Shaping a minibinder against a DUF2203 domain

The target was a DUF2203 domain-containing protein from Bdellovibrionota: MEPNLDNVRTIYPLNKTKIFRHEEALELVPLLMHISAKTKRDLNVLNSQLGFFKTNSEKAMAIQEKINLSLQAWSDKIRRLGAIPVSLCKVRIPGDEGHYLWEYPESRLYMH

The starting binder was a 63-residue miniprotein: MTVEELKEKLESSEYDDSLAEEIIEFLSSFKKKGFSSKRKRRIYKRAFKMLARELGLDDEEEQ

Predicted complex (target, then binder):
Amino acid sequence: MEPNLDNVRTIYPLNKTKIFRHEEALELVPLLMHISAKTKRDLNVLNSQLGFFKTNSEKAMAIQEKINLSLQAWSDKIRRLGAIPVSLCKVRIPGDEGHYLWEYPESRLYMH
Amino acid sequence: MTVEELKEKLESSEYDDSLAEEIIEFLSSFKKKGFSSKRKRRIYKRAFKMLARELGLDDEEEQ
């Protein structure tokens, strides 16, 4: 009867999301850059480590799990900031006349 | 409330997924150099607001 009792910080109102003005989206980019840079650095290390082990070995599978968890954590962080993760390199930010597109490591936003 | 107070609260409650830690690291880099422009001040304030929200201390006055 009560599938979600605990205080979940990501309570998602029905169809209400924050709409960023262009200036607000630009203000978010440096934080997005900081978060994405750390994740990308961690993934680079993990991918390098993965190359030392045979496919499907215990160590390769453990590293792959760490990669998957790191991607999931990055995606969750992006969503909690009000943005939409597309891929590690790409984020969409909801705006008035469509979505802003940001690609790591760019400082610019693109419309559409 | 200050960044140091928020950091102490984070260490005592141990939030998962580390977003709050990363925001604190980001904010700390701004204190090292100070604010050279209104844009940097706005960036700082937005990140601080998001940190407060992550820690359940959000006081967004408007409805």
């Amino acid at each position: 009867m009560e599938p979600n009792l605990d205080n979940v910080r990501t309570i998602y109102p029905l169809n209400k999301t924050k709409i960023f003005r262009h200036e607000e989206a630009l203000e978010l980019v440096p934080l997005l850059m900081h978060i994405s840079a750390k994740t990308k650095r961690d993934l680079n290390v993990l991918n390098s480590q993965l190359g030392f082990f045979k496919t499907n070995s215990e160590k390769a599978m453990a590293i792959q799990e760490k990669i998957n968890l790191s991607l999931q954590a990055w995606s969750d962080k992006i969503r909690r900031l009000g943005a939409i993760p597309v891929s590690l390199c790409k984020v969409r930010i909801p705006g008035d006349e469509g979505h802003y597109l940001w690609e790591y490591p760019e400082s610019r936003l693109y419309m559409h | 409330m200050t960044v140091e107070e928020l950091k102490e609260k984070l260490e005592s409650s141990e939030y998962d997924d580390s977003l709050a830690e990363e925001i604190i690291e980001f904010l700390s880099s701004f204190k090292k150099k100070g604010f050279s422009s209104k844009r940097k001040r706005r960036i700082y304030k937005r990140a601080f607001k998001m940190l407060a929200r992550e820690l359940g201390l959000d006081d967004e006055e408007e409805q």

The site was helical. Target residues Leu28, Pro30, Leu31, Ile35 and Leu81 supplied nonpolar surface, bordered by acidic Glu23 and Glu27 and by His34, Lys38, Lys77 and Arg80. The binder faced it mainly with its second and third helices. All structures and outcomes described here were computed, not measured.

The first candidate, Glu22→Asp in the binder's second helix, was predicted to strengthen binding. Glutamate had formed a salt bridge with target Lys77 and a backbone hydrogen bond with His34. Aspartate kept both, packed against Ile35 and also paired with Lys38, while binder Glu25 gained a hydrogen bond to target His34. The shorter side chain apparently held its charge better between the lysines. This became the best design so far.

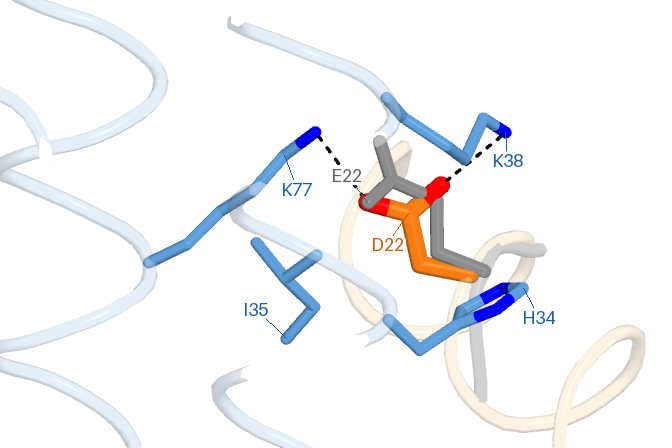
Glu22→Asp beside target His34, Ile35, Lys38 and Lys77, with the old side chain gray, the new one orange and target residues blue. Dashes in these pictures mark polar contacts in a single prediction; the description keeps to bonds found in a majority of the models.

With Leu19→Asp/Asp22→Thr/Ala47→Val, predicted affinity fell sharply, and the binder could not be placed reliably. Leu19 had rested against target Lys77, Arg80 and Leu81, whereas Ala47 only grazed Leu31. Losing both the leucine's nonpolar packing and the charge at position 22 was a plausible cause.

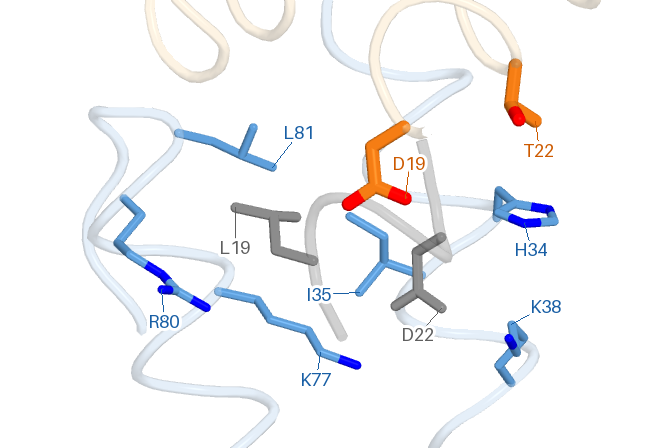
Asp22→Thr and Leu19→Asp, overlaid on the earlier pose, with target His34, Ile35, Lys38, Lys77, Arg80 and Leu81.

Ser18→Met/Arg39→Gln/Arg42→Ser ranked far lower, and the binder shifted. Serine at 42 still touched target Glu27 but could not replace the arginine's salt bridge, which may have helped hold the third helix in place. The other swaps involved only glancing contacts.

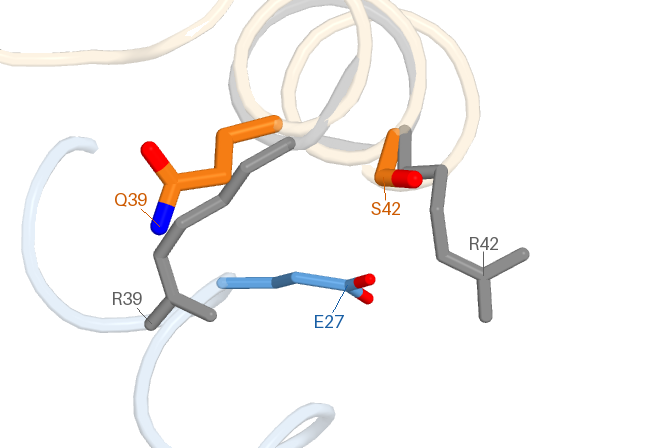
Arg42→Ser and Arg39→Gln near target Glu27, with the old binder overlaid on the new pose.

Glu11→Lys left predicted affinity essentially unchanged. Neither side chain made steady contact from this first-helix position, so reversing the charge had little to act on.

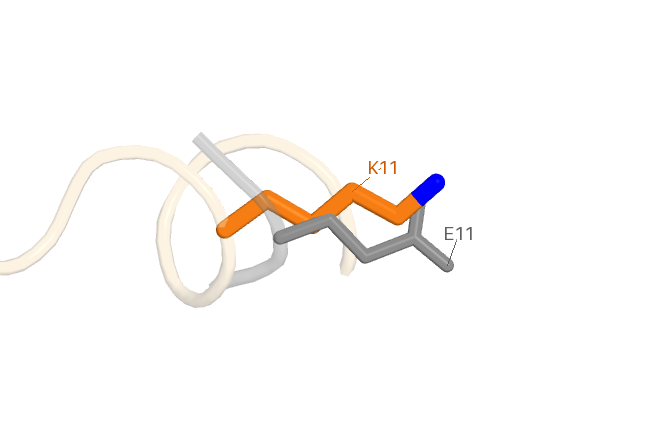
Glu11→Lys, with no target residue close enough to show.

Glu11→Lys/Ser18→Ala/Ser29→Lys ranked level with the best design so far. Alanine brushed target Lys77 as serine had, and the lysine at 29 only just reached His34.

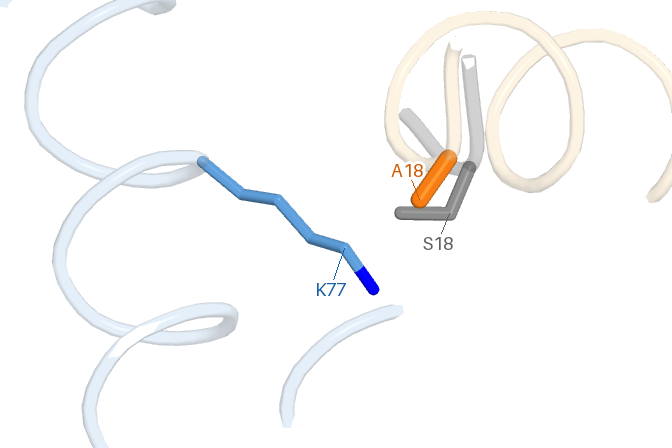
Ser18→Ala beside target Lys77.

Leu10→Tyr/Glu14→Gly/Ser18→Ala/Arg46→Thr was predicted to boost binding. Arg46 had formed salt bridges with target Glu24 and Glu27; threonine gave these up and packed against Glu27 and Leu28. Binder Met50 gained contact with target Leu31, and binder Glu25 traded its hydrogen bond to target His34 for packing on Lys38. Closer nonpolar contact may have outweighed the exposed charge pairs, although no candidate isolated the threonine. Positions 10 and 14 stayed off the interface. All four swaps were carried forward.

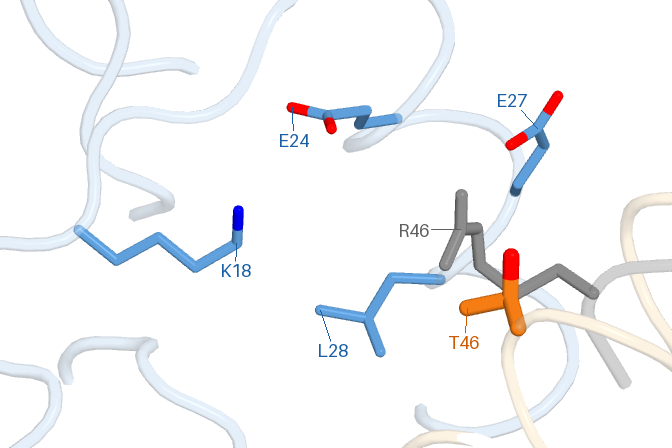
Arg46→Thr among target Lys18, Glu24, Glu27 and Leu28.

Lys49→Arg made no appreciable difference to the ranking. Neither basic side chain engaged the target, and binder Met50 lost its contact with target Leu31 without evident cost.

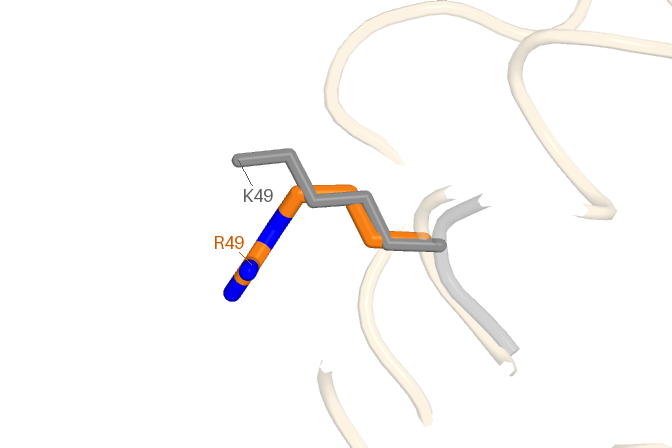
Lys49→Arg, with no target residue within drawing range.

Predicted affinity also held steady with Lys49→Arg/Met50→His/Glu62→Ala. Histidine kept the methionine's contact with target Leu81 but not Leu31. Binder Arg42 gained a salt bridge to target Glu23, perhaps offsetting the loss of binder Thr46's packing on target Leu28 and binder Arg53's hydrogen bond to the target Arg80 backbone.

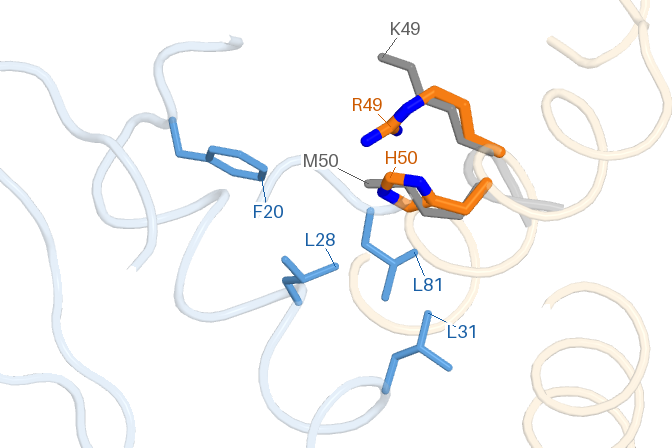
Met50→His and Lys49→Arg, with target Phe20, Leu28, Leu31 and Leu81.

Asp17→Asn/Arg53→Lys/Asp58→Pro/Glu60→Ser ranked about the same. Asparagine reduced a salt bridge with target Arg80 to a slight touch, and lysine lost the hydrogen bond to that residue's backbone. Neither interaction seemed essential in this combination. Binder loop positions 58 and 60 made no steady contact.

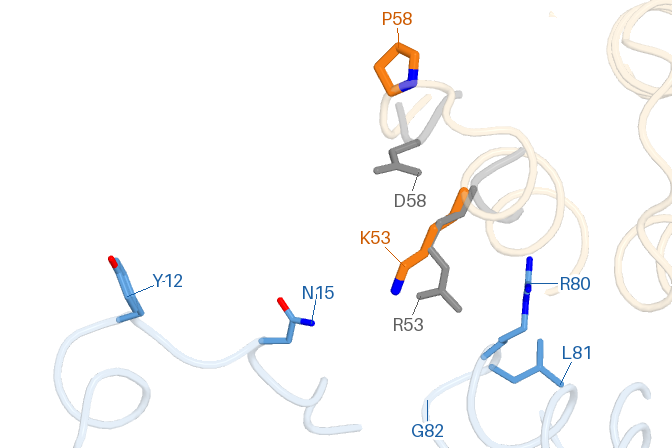
Arg53→Lys and Asp58→Pro, with target Tyr12, Asn15, Arg80, Leu81 and Gly82.

Predicted affinity rose with Phe30→Met/Lys40→Asp/Met50→His. The contacts did not explain the gain: binder positions 30 and 40 had no steady partners, histidine again kept only target Leu81, and binder Thr46 lost target Leu28. Because the histidine had appeared earlier without benefit, the other swaps may have acted indirectly, through the binder's fold or overall charge. This candidate became the best design so far.

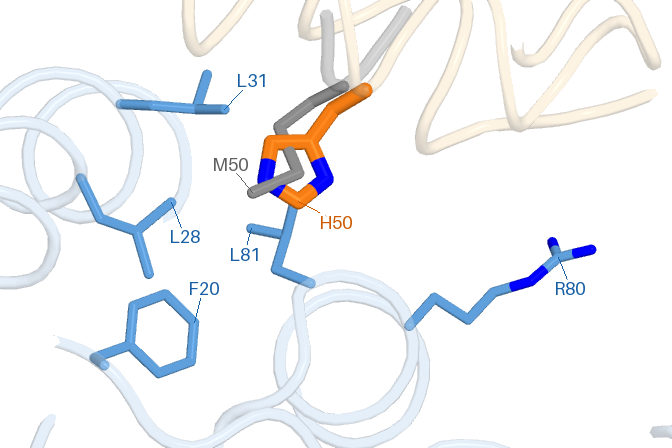
Met50→His with target Phe20, Leu28, Leu31, Arg80 and Leu81.

Leu19→Phe/Ile23→Pro/Arg42→Ile/Glu54→Gln was predicted to weaken binding greatly. The binder adopted a different pose, with positions 23 and 54 grazing target Ile11 and Tyr12. Gone were the packing of binder Leu19, that of Ile23 on target Leu31, and the salt bridges from binder Arg42 and Glu54. Proline, which lacks a backbone amide hydrogen, may also have disrupted the second helix.

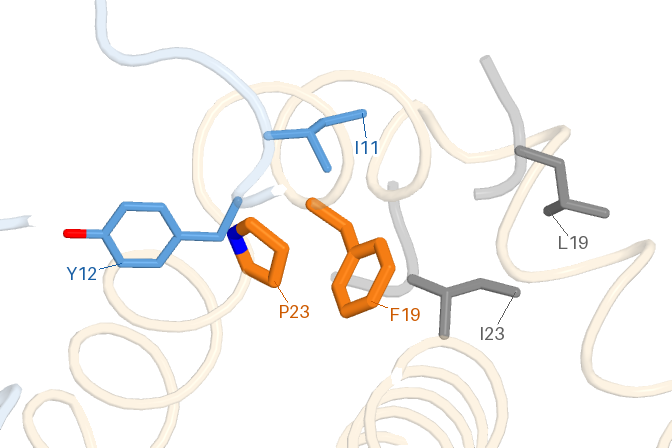
Leu19→Phe and Ile23→Pro with target Ile11 and Tyr12, the old binder overlaid on the new pose.

Ala18→Val/Ile23→Ala/Glu25→Leu/Ile43→Val ranked lower. The valines packed on target Lys77 and Pro30, respectively, but alanine scarcely reached Leu31. Binder Glu25 had by now been packing on target His34 and pairing with Lys38; leucine lost that salt bridge, and binder Asp22 lost its own to the same lysine. Thinner packing and poorer charge pairing probably shared the cost.

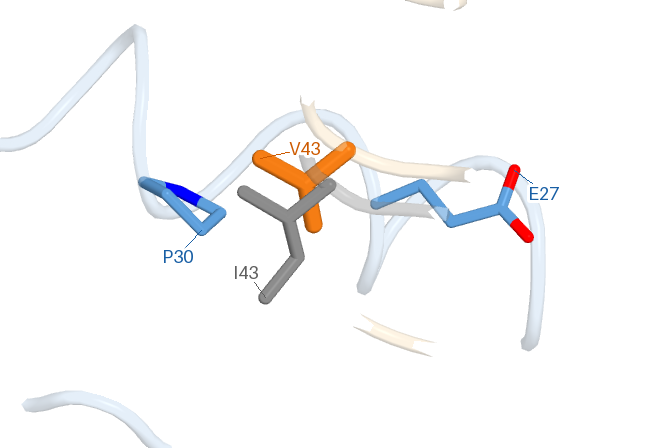
Ile43→Val beside target Glu27 and Pro30.

His50→Ser had little effect on predicted binding. Serine hardly reached target Leu81, but binder Thr46 regained contact with target Leu28, possibly compensating.

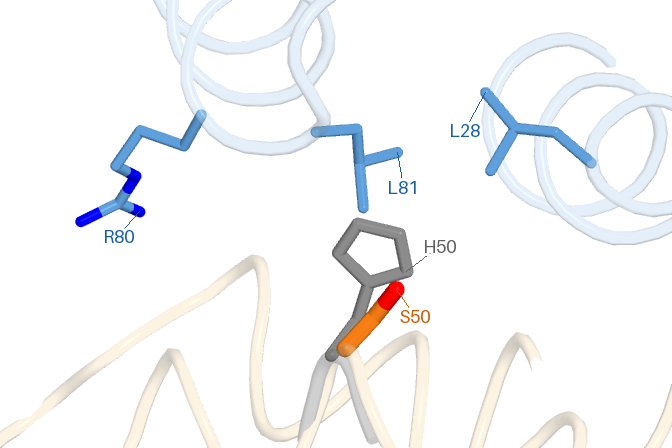
His50→Ser near target Leu28, Arg80 and Leu81.

Ala18→Pro/Asp22→Pro/Arg42→Phe ranked far lower and yielded no dependable pose. It removed the charges that had paired with target Lys38 and Lys77 on one side and Glu23 and Glu27 on the other. The prolines may have distorted the binder's second helix as well.

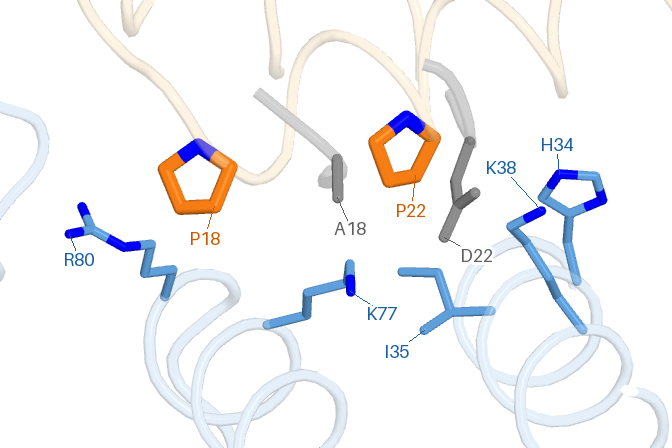
Asp22→Pro and Ala18→Pro, with target His34, Ile35, Lys38, Lys77 and Arg80.

Arg53→Phe scarcely moved the ranking. In this design the arginine only skimmed target Arg80, and the aromatic ring found no steady partner, so little was lost or gained.

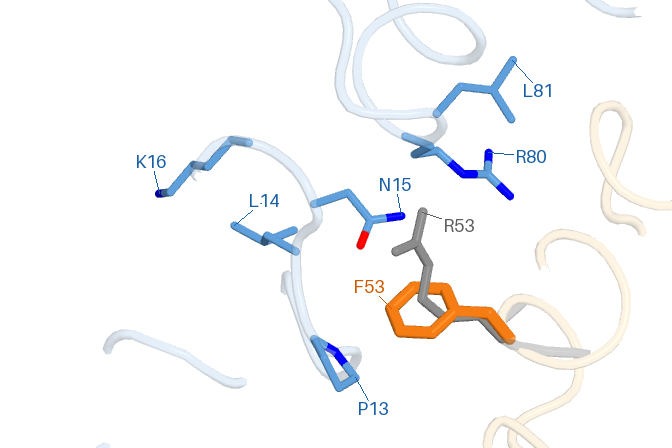
Arg53→Phe with target Pro13, Leu14, Asn15, Lys16, Arg80 and Leu81.

Asp22→Ser/Glu25→Gln/Glu54→Arg was predicted to diminish binding severely, and the pose shifted. Serine preserved the contacts with target His34 and Ile35 and hydrogen-bonded to Lys77, but the salt bridges from binder positions 22 and 25 disappeared. At 54, a salt bridge with target Arg80 became a meeting of positive charges. Together, these changes suggested that the target's basic patch favored acidic partners.

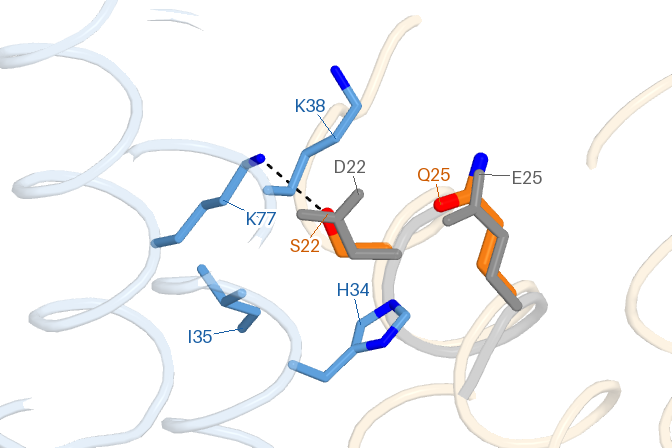
Asp22→Ser and Glu25→Gln beside target His34, Ile35, Lys38 and Lys77.

With Val3→Leu/Ser29→Lys/His50→Ala, predicted affinity stayed about level. Alanine behaved like serine at 50, giving up most contact with target Leu81 while binder Thr46 recovered target Leu28. The new lysine brushed target His34, and position 3 remained off the interface.

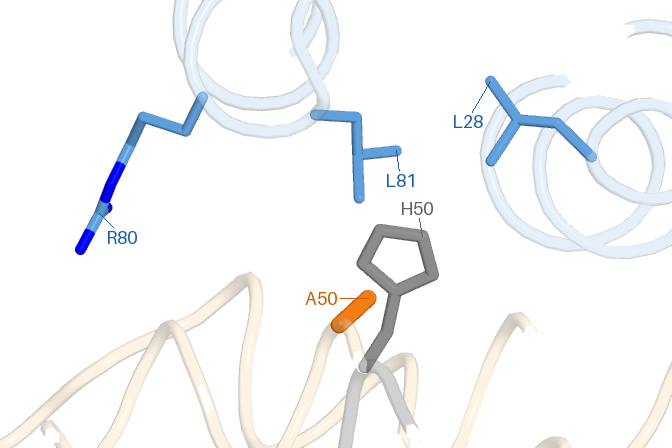
His50→Ala near target Leu28, Arg80 and Leu81.

Predicted affinity fell steeply with Ala18→Tyr/Leu19→Arg/Asp22→Glu/Phe26→Tyr, and no reliable pose emerged. Arginine at 19 would have faced target Lys77 and Arg80, while tyrosine at 26 added a hydroxyl to a ring that had lain against target Pro30, Leu31 and His34. Either could have been disruptive, and the candidate also undid the earlier gain at 22.

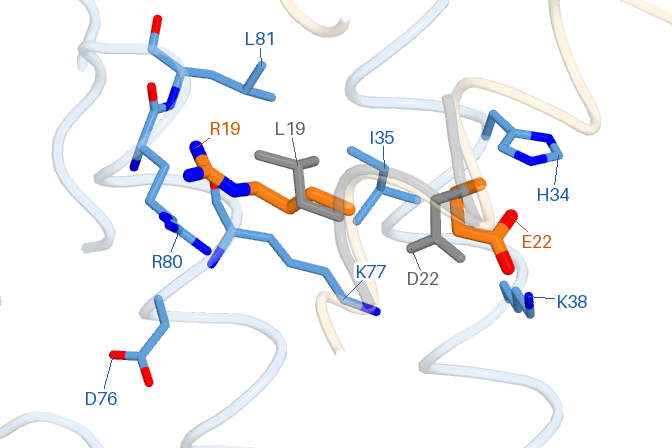
Asp22→Glu and Leu19→Arg, overlaid on the earlier pose, with target His34, Ile35, Lys38, Asp76, Lys77, Arg80 and Leu81.

Asp17→Leu was predicted to weaken binding. The binder's loop lost its salt bridge to target Arg80, and leucine made no steady contact, although binder Glu54 now packed against that arginine. Since asparagine had been tolerated here alongside other swaps, the penalty may have reflected a nonpolar group in a polar loop more than lost charge alone.

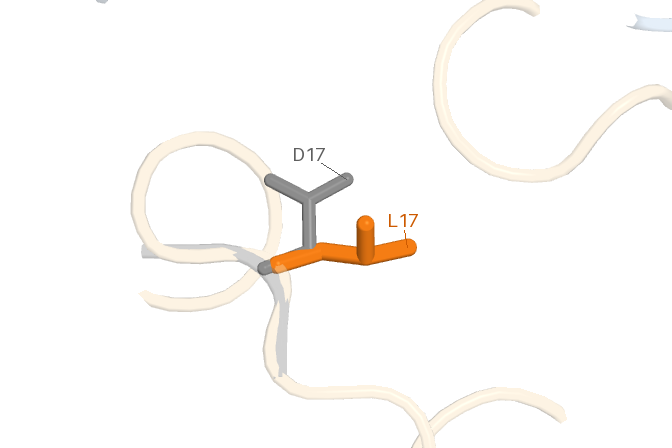
Asp17→Leu, with the old binder overlaid on the new pose and no target residue close enough to show.

The best design overall combined Glu22→Asp, Leu10→Tyr/Glu14→Gly/Ser18→Ala/Arg46→Thr and Phe30→Met/Lys40→Asp/Met50→His. It ranked far higher than the start, and its interface was predicted with confidence.

Its sequence was: MTVEELKEKYESSGYDDALAEDIIEFLSSMKKKGFSSKRDRRIYKTAFKHLARELGLDDEEEQ

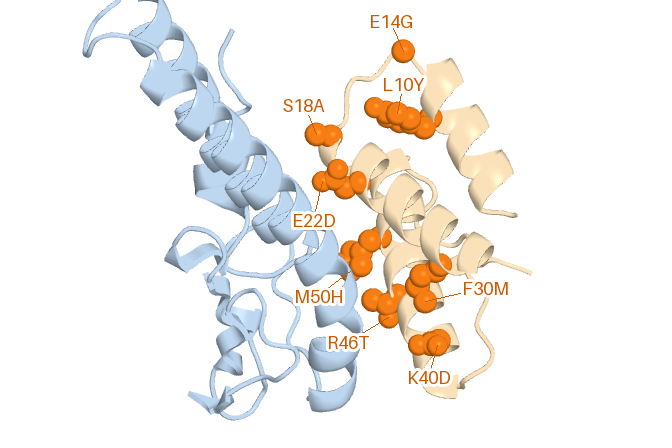
The final complex, with the target pale blue, the binder pale orange and side chains that differ from the start as orange spheres.

The predictions favored a nonpolar center flanked by complementary charges. Binder Leu19 lay against target Lys77, Arg80 and Leu81, Ile23 against Leu31, Phe26 against Pro30, Leu31 and His34, and Ile43 against Pro30. The target's basic side favored acids: a short aspartate at binder position 22 between Lys38 and Lys77, Glu25 toward Lys38, and Glu54 toward Arg80, with an acidic or at least polar residue at 17. Its acidic side, Glu23 and Glu27, favored arginine at binder position 42. Threonine sufficed at binder position 46, and positions 49, 50 and 53 tolerated substitution.

The predictions disfavored leucine at binder position 17 and, on evidence from combined swaps, charge at 19, a small residue at 23, prolines in the second helix, loss of Arg42, and neutralizing or reversing the acids at 22, 25 and 54.